# Fitting a nanobody to a ParB/Sulfiredoxin domain protein

The target is a ParB/Sulfiredoxin domain-containing protein from Bacillota, possibly a single domain of it. Its site combines an exposed strand, the side of a helix and nearby strands and loops.

Target sequence: MAKKWKTTEKVIKKFQEKYKDKAATTLGAVLKDVDPQKIIAINESYDYPSILNDYKMGILKESVEKNGWTNERPDGIYLIELPNGDLLVGGMGNHRAVLAKELGIPSIKASVGLVKFL

Starting nanobody (VHH): EVQLVESGGGLVQPGGSLTLSCAASGFTISSYTMAWYRQAPGKKRELVAGITRSGSAAYMDSVKGRFTISRDNAKNSVYLQMNSLRAEDTAVYYCAATRSSGMFFENNFDYWGQGTLVTVSS

Here is the predicted structure of the unmutated complex.
Amino acid sequence: MAKKWKTTEKVIKKFQEKYKDKAATTLGAVLKDVDPQKIIAINESYDYPSILNDYKMGILKESVEKNGWTNERPDGIYLIELPNGDLLVGGMGNHRAVLAKELGIPSIKASVGLVKFL
Amino acid sequence: EVQLVESGGGLVQPGGSLTLSCAASGFTISSYTMAWYRQAPGKKRELVAGITRSGSAAYMDSVKGRFTISRDNAKNSVYLQMNSLRAEDTAVYYCAATRSSGMFFENNFDYWGQGTLVTVSS
């Protein structure tokens, strides 16, 4: 079954509509291990499955084939964590998020900003 | 051209008060959620307070009860009243605007001012 990806911007819009009477912010990012299967969205500037075939993805795939998953520069993957535990790519790290999920990598290091209600 | 211009920063003693102002031009704030962020040297920029289009205000715990955000849509301006100032309030304070309601995610803000420096020092 093909992997499904949502758009970070659309997910945030739905979250805002659901909680329109509440205020929320993201707390400062914390570096931690995440399950890539909980990453459900990439930024709207990328399209799935076409992101799997672009130039950056080609470089990343070659590195992973040669070296395995290395968690190099894990702060270069920024994820927004919703209260339900869903993770969204909130900036950089779209290619690594997609590839880690595609390959079934069990755990990756990433920078995570937890959503807090005010 | 869209601008947010902060003013009212300065040097103040601990326990003192300041009022920051943010004047908007090139757009009407009535359709926007407005917020104050601050950034101390060597630290990440953080939310201080936000106010929705309807006037509902929200505050980070560290400033709750000491700071008050308000908006004046007729003057196209937002204010931050800062009372009982402490050394840890020393920062550059930024005004920001977003169409998002109640969600003060830093990356969702469309417009940012250049900042005004507040120094709380004995």
């Amino acid at each position: 079954m093909a992997k499904k990806w949502k758009t970070t911007e659309k997910v945030i819009k739905k979250f805002q509509e659901k909680y329109k009477d509440k205020a929320a912010t993201t707390l400062g990012a914390v570096l931690k291990d995440v399950d890539p299967q909980k990453i459900i969205a990439i930024n709207e500037s990328y399209d799935y499955p076409s992101i799997l075939n672009d130039y950056k993805m080609g470089i990343l795939k070659e590195s992973v084939e040669k070296n395995g998953w290395t968690n190099e520069r894990p702060d270069g993957i920024y994820l927004i964590e919703l209260p339900n535990g869903d993770l969204l790519v909130g900036g950089m790290g779209n290619h690594r998020a997609v590839l880690a999920k595609e390959l079934g990598i069990p755990s990756i290091k990433a920078s995570v900003g937890l959503v807090k209600f005010l | 051209e869209v601008q947010l211009v902060e003013s009212g920063g300065g040097l103040v003693q601990p326990g003192g008060s300041l009022t920051l102002s943010c004047a908007a031009s090139g757009f009407t704030i009535s359709s926007y959620t407005m917020a104050w962020y601050r950034q101390a040297p060597g630290k990440k920029r953080e939310l201080v307070a936000g106010i929705t289009r309807s006037g509902s205000a929200a505050y980070m715990d560290s400033v709750k009860g000491r700071f008050t955000i308000s908006r004046d849509n007729a003057k196209n301006s937002v204010y931050l009243q800062m009372n009982s100032l402490r050394a840890e309030d020393t920062a550059v304070y930024y005004c920001a605007a977003t169409r998002s309601s109640g969600m003060f995610f830093e990356n969702n803000f469309d417009y940012w001012g250049q900042g005004t420096l507040v120094t709380v020092s004995s």

Every structure and binding verdict here comes from computation, not experiment. Numbering runs sequentially along each chain rather than following an antibody scheme.

In the starting model, the binder's CDR3 loop forms backbone hydrogen bonds with target strand residue A24 and reaches target helix residues I12, F15 and Q16. CDR2 lies beside target L118. Each candidate mutates the incumbent, the best design so far.

## CDR2 and the strand edge

Problem: Candidate 1 carries A58Y, Y59L and G102K. Binder A58 touches target L118, which binder Y59 only grazes, and G102 pairs its backbone with target A24. How does it compare with the start?

Solution: It is a better predicted binder and becomes the incumbent. Y58 spans target A23 and L118, L59 makes no lasting contact, and K102 keeps the backbone pairing while lying against target K22 and A23. Fuller coverage of the strand may help, although no mutation can be credited alone.

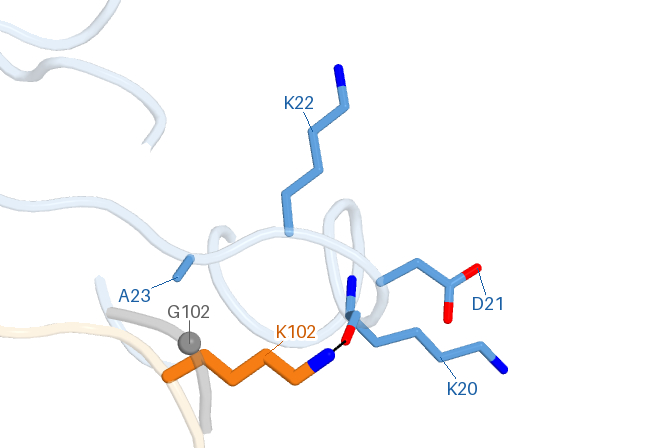
G102K near target K20 to A23, with the old side chain gray, the new one orange and target residues blue. Throughout, dashed lines are the polar contacts of just the one model drawn; the text follows the consensus of the predictions, so the two can differ.

Problem: Candidate 2 combines Y58A, S101P and K102N. Y58 touches target A23 and L118, the S101 backbone bonds to target Q16, and K102 lies along target K22 and A23. What follows?

Solution: The result is a far poorer predicted binder. A58 retains only target L118 and P101 has no stable contact, while N102 hydrogen-bonds to the backbone of target Y19, K20 and K22. These new bonds apparently cannot offset the combined losses.

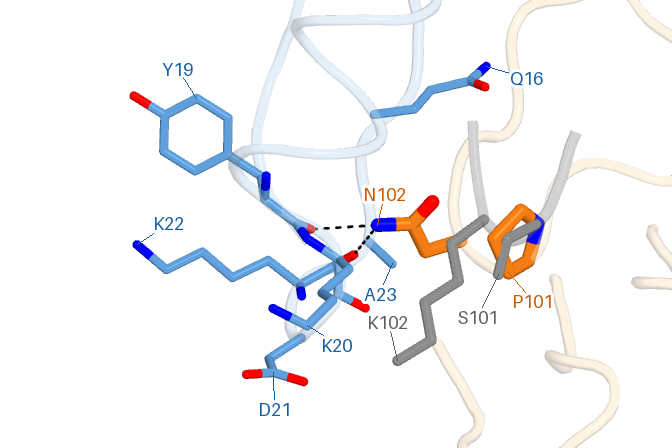
K102N and S101P with target Q16 and Y19 to A23.

## Between the helix and the strand

Problem: Candidate 3 introduces S101H, M103F and F105T. S101 bonds to target Q16, M103 touches target F15, Q16 and A24, and F105 sits among target I12, F15, A24 to T26 and V115. How does the loop respond?

Solution: This is a far poorer predicted binder, with no reliable placement on the target. Reshaping the hydrophobic center is a plausible cause, but the mutations cannot be separated.

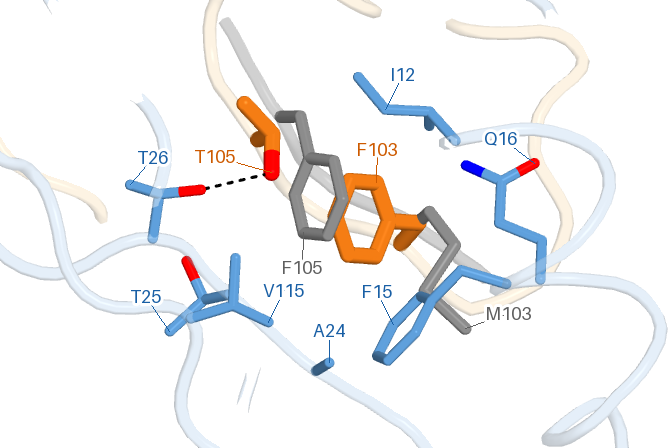
M103F and F105T with target I12, F15, Q16 and A24.

Problem: Candidate 4 has S100N, M103A and F105L. S100 hydrogen-bonds to target Q16, while M103 and F105 both meet target F15 and A24. What do you expect?

Solution: It makes a far poorer predicted binder, and its position is uncertain. Alanine and leucine are nonpolar but smaller than the residues they replace, so they may leave the space between helix and strand underfilled.

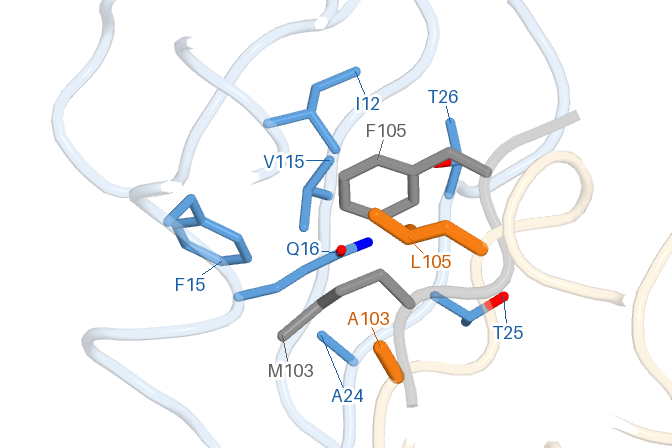
F105L and M103A with target I12, F15, A24 and V115.

Problem: Candidate 5 makes only K102E, where lysine rests against target K22 and A23 and pairs its backbone with target A24. What does reversing the charge do?

Solution: It gives a far poorer predicted binder. E102 contacts target Q16 instead of the strand, and binder S100 loses its bond to that glutamine. This version of the loop seems to tolerate the rearrangement badly, despite nearby target lysines that might attract an acid.

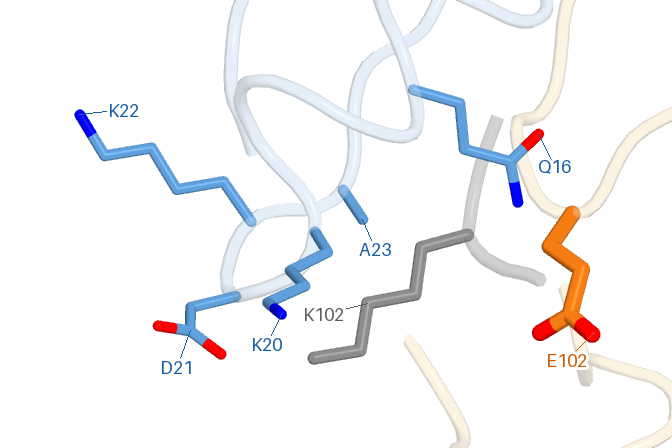
K102E with target Q16 and K20 to A23.

## The helix flank and its neighbors

Problem: Candidate 6 uses N108Q to lengthen an amide side chain that touches target I12. Does one methylene group matter?

Solution: A better predicted binder results, and it becomes the incumbent. Q108 still touches target I12, now joined by binder M103, and binder F104 gains packing against target T25. The longer side chain may let the loop settle more closely.

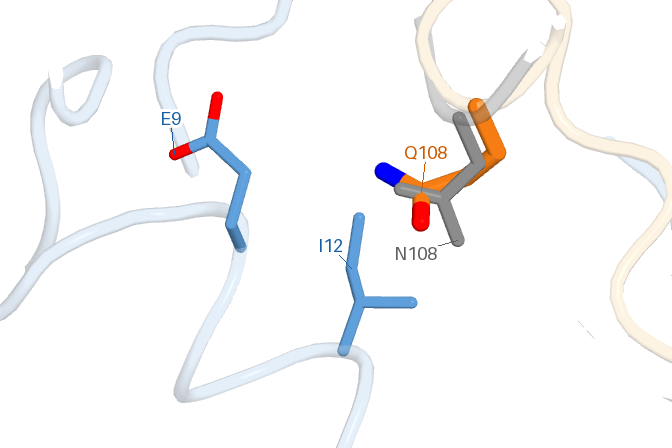
N108Q with target E9 and I12.

Problem: Candidate 7 brings Y58L, F104M and Q108D. Y58 touches target A23 and L118, F104 bonds through its backbone to target A24 and T25 and leans on target T25 and L118, and Q108 meets target I12. How does it fare?

Solution: It is a far poorer predicted binder and has no dependable bound model. Losing two aromatic rings, or putting a charge beside target I12, could be responsible.

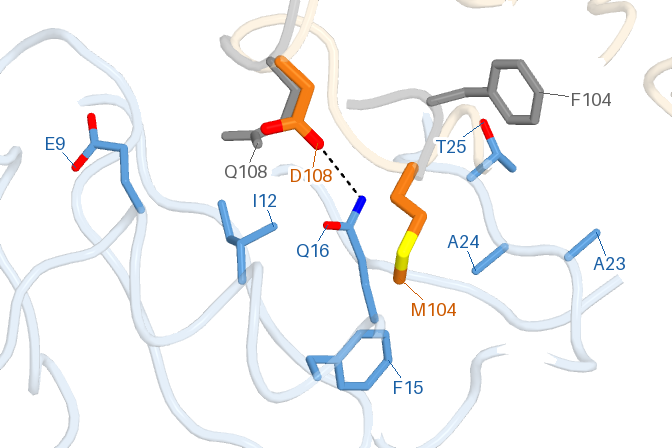
F104M and Q108D with target E9, I12 and A23 to T25.

Problem: Candidate 8 makes N107D at a residue touching target G90. What happens when an amide becomes an acid of similar size?

Solution: The candidate is a better predicted binder and takes over as incumbent. D107 reaches target Y78 and I80 as well as G90. The backbones of binder K102 and E106 gain bonds to target Q16 and T26, respectively, although binder D61 loses its salt bridge to target K116. The acid forms no salt bridge itself, so closer seating is the likelier explanation.

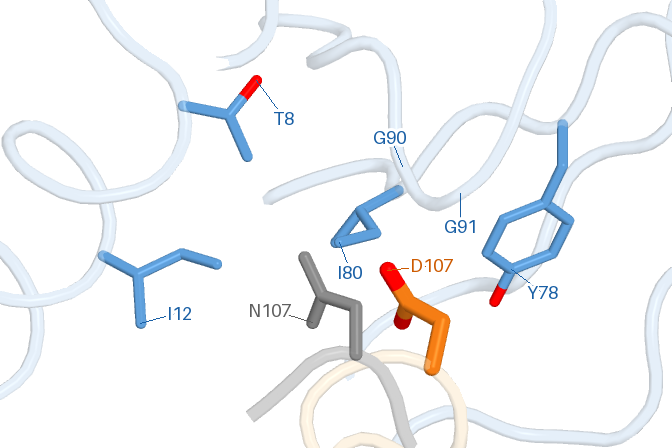
N107D with target Y78, I80 and G90.

## The CDR3 backbone

Problem: Candidate 9 carries E106P. The E106 backbone hydrogen-bonds to target T26. How does proline behave here?

Solution: It yields a far poorer predicted binder. P106 only brushes target T26, and binder F104 loses its packing against target T25. Proline lacks a backbone NH and restricts the chain's shape, and either could disturb this stretch.

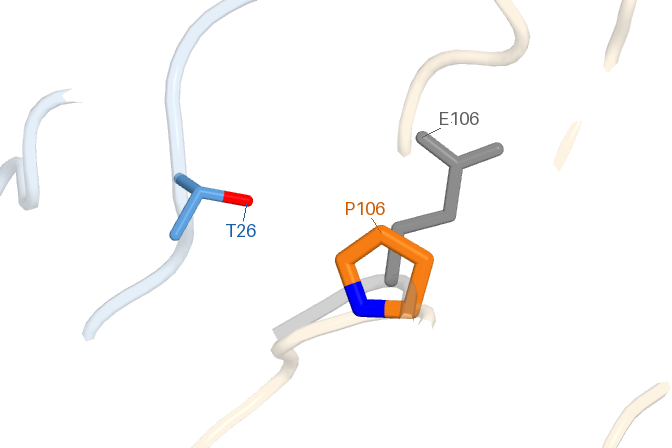
E106P with target T26.

Problem: Candidate 10 carries S101P. S101 rests against target Q16 and bonds to it through the backbone. How does proline behave at this position?

Solution: Predicted binding is about the same, so the incumbent stays. P101 keeps the contact with target Q16 without the hydrogen bond, suggesting that this bond is dispensable.

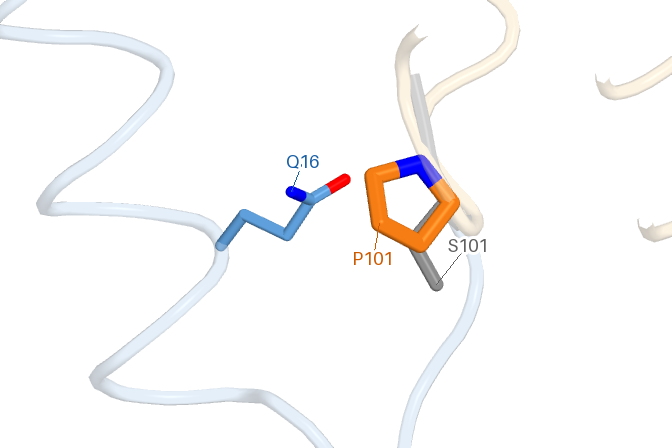
S101P with target Q16.

## The strand and the rims of the site

Problem: Candidate 11 joins K102I, F105H and D107M. K102 contacts target Q16, K20 and K22 to A24, F105 fills the hollow around target F15, and D107 meets target Y78, I80 and G90. What is the effect?

Solution: A far poorer predicted binder emerges, without a trustworthy placement. A polar histidine may suit the hydrophobic hollow badly, though either other mutation could contribute.

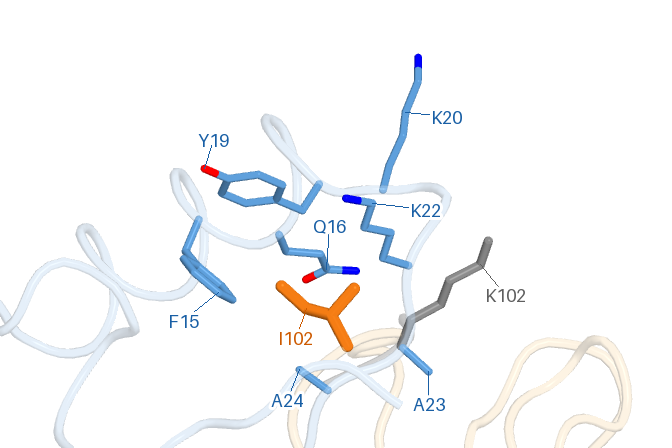
K102I with target Q16, K20 and K22 to A24.

Problem: Candidate 12 makes Y58R, where tyrosine touches target A23. How does arginine compare?

Solution: It gives a poorer predicted binder. R58 still touches target A23, so the contacts do not explain the decline.

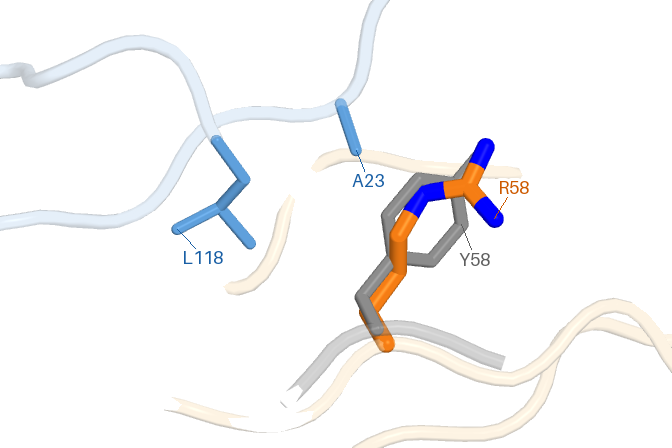
Y58R with target A23 and L118.

Problem: Candidate 13 makes D107Y, where aspartate lies against target Y78, I80 and G90. What does a large ring bring?

Solution: This is a poorer predicted binder. Y107 leaves target Y78, adds target T8, E9 and I12, and hydrogen-bonds to that glutamate. Meanwhile binder S100, S101 and K102 all lose their bonds to target Q16. The ring may win its own contacts by displacing the rest of the loop.

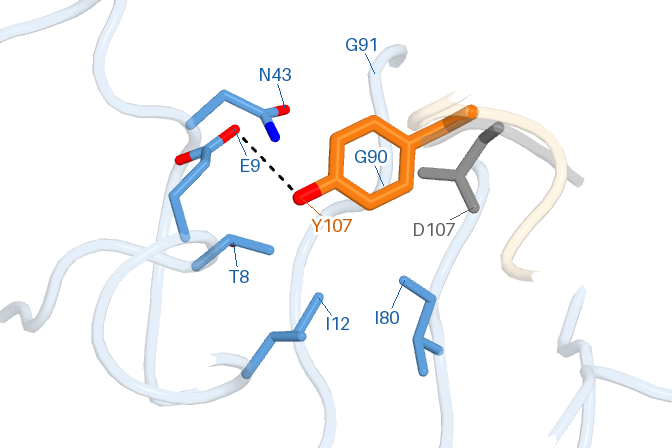
D107Y with target T8, E9, I12, I80 and G90.

Problem: Candidate 14 applies K102E to an incumbent now carrying D107 and Q108. K102 bonds to target Q16, K20 and A24 and touches target K22 and A23. What does charge reversal do in this setting?

Solution: It is an about equally good predicted binder, and the incumbent stays. E102 contacts only target Q16, to which binder S100 and S101 lose their bonds, while binder M103 picks up target A23. The contrast with candidate 5 suggests that the intervening mutations make the loop less dependent on lysine.

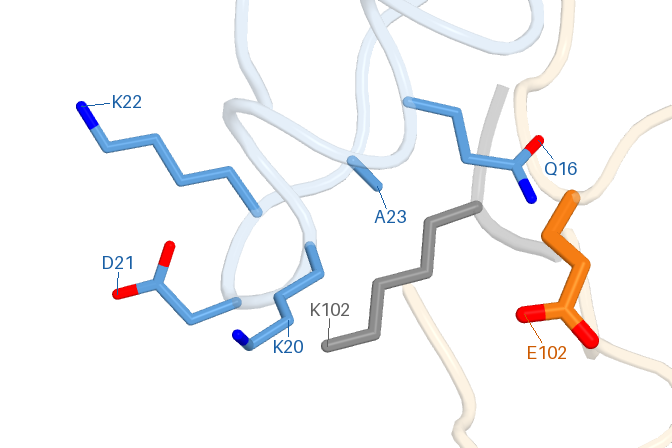
K102E with target Q16 and K20 to A23.

Problem: Candidate 15 combines S101I, K102N and Q108G. S101 contacts target Q16, K102 follows the start of the target strand, and Q108 touches target I12. Where does it land?

Solution: It is a far poorer predicted binder whose contacts cannot be assigned reliably. Changing both flanks together, with a flexible glycine on one, may loosen the loop.

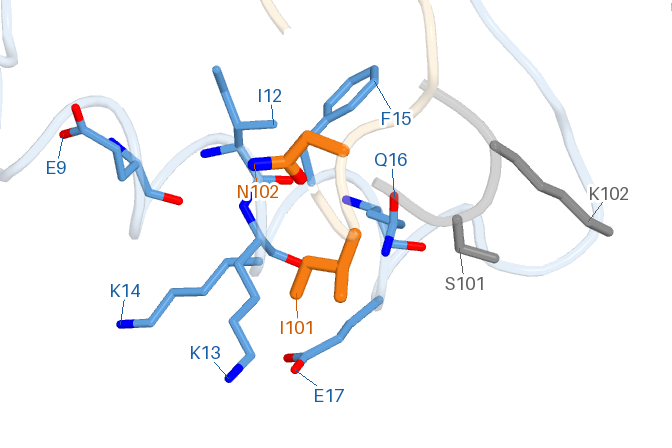
K102N and S101I laid onto the earlier design's pose, with target E9 and I12 to E17.

## The aromatic positions

Problem: Candidate 16 makes F105T alone. F105 touches target I12, F15, A24, T25, T26, I80 and V115. What does threonine make of this space?

Solution: The candidate is a far poorer predicted binder, with no settled bound position. Here the loss traces to one mutation. Threonine is probably too small and polar to bridge helix and strands as the ring does.

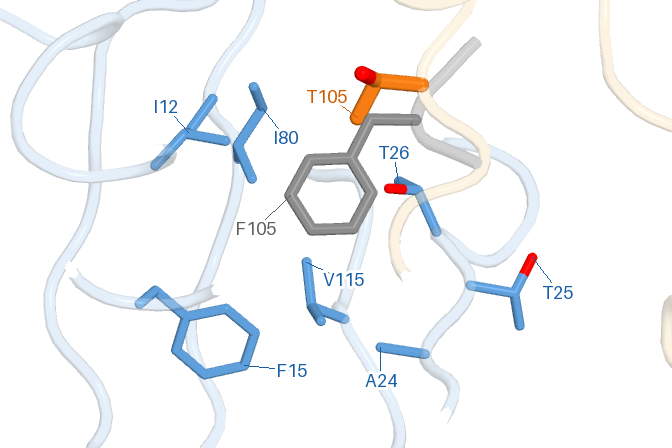
F105T with target I12, F15, A24 to T26, I80 and V115.

Problem: Candidate 17 makes F104V. F104 leans on target T25 and L118, and its backbone bonds to target A24 and T25. How does a strand-favoring valine compare?

Solution: It produces a far poorer predicted binder that cannot be placed with confidence. Valine offers the same backbone groups, so the ring's reach and shape likely matter.

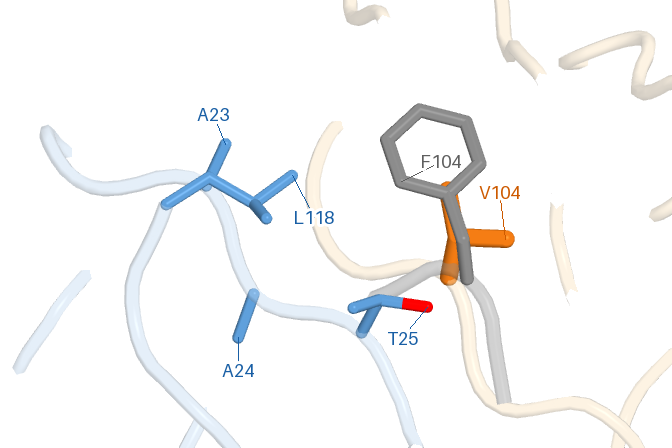
F104V with target A23 to T25 and L118.

Problem: Candidate 18 has K102N, Q108G and F109M. K102 contacts target Q16, K20 and K22 to A24, Q108 touches target I12, and F109 has no persistent target contact. What is your guess?

Solution: It is a far poorer predicted binder. N102 bonds to the backbone of target Y19, K22 and A24 but lacks lysine's packing. Neither G108 nor M109 holds a contact, and binder F105 loses target I80. Weaker support for the central ring is possible, with no single mutation identifiable as the cause.

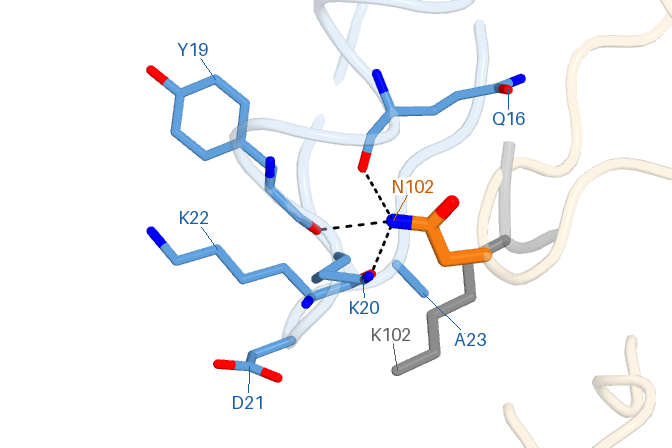
K102N with target Q16 and Y19 to A23.

Problem: Candidate 19 makes Y58A, returning a residue that touches target A23 to its starting identity. What changes?

Solution: The reversion is a poorer predicted binder. A58 only skims target A23 and L118, and binder K102 loses its backbone bond to target Q16. Since arginine also falls short, a flat ring seems to suit this edge.

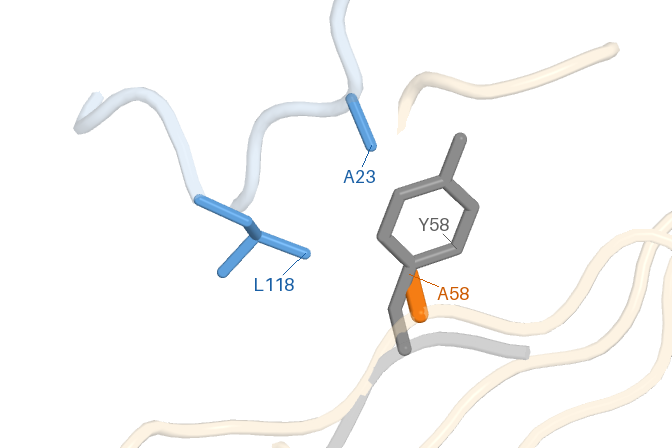
Y58A with target A23 and L118.

## The whole interface

Candidate 8 is the best overall and a far better predicted binder than the start, with a confidently modelled interface. It carries A58Y, Y59L, G102K, N107D and N108Q.

Final sequence: EVQLVESGGGLVQPGGSLTLSCAASGFTISSYTMAWYRQAPGKKRELVAGITRSGSAYLMDSVKGRFTISRDNAKNSVYLQMNSLRAEDTAVYYCAATRSSKMFFEDQFDYWGQGTLVTVSS

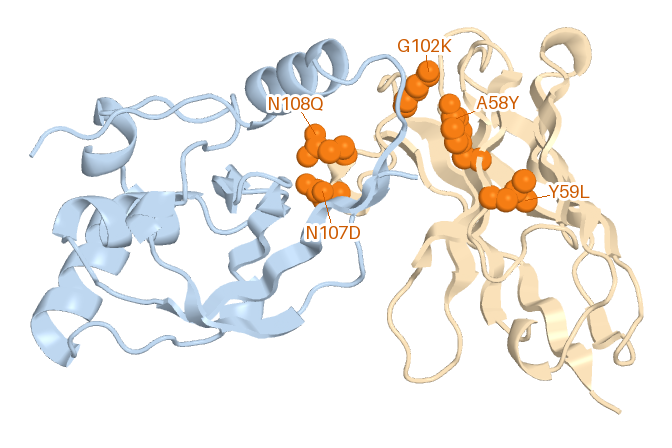
The final complex, with the target pale blue, the binder pale orange and side chains that differ from the start as orange spheres.

The predictions favor a CDR3 that bonds its backbone along target A24 to T26 and supplies large hydrophobic side chains. Binder F105 fills the hollow between helix and strands, and binder F104 covers target T25 and L118. Binder M103 sits against the helix, although it is never mutated alone.

Around this core, they favor tyrosine at binder position 58, a compact aspartate at 107 and glutamine at 108. Binder position 101 accepts serine or proline, and 102 suits lysine, with glutamate tolerated once D107 and Q108 are present. They disfavor shrinking either central phenylalanine, proline at binder position 106, and a bulky ring at 107 that gains contacts at its neighbors' expense.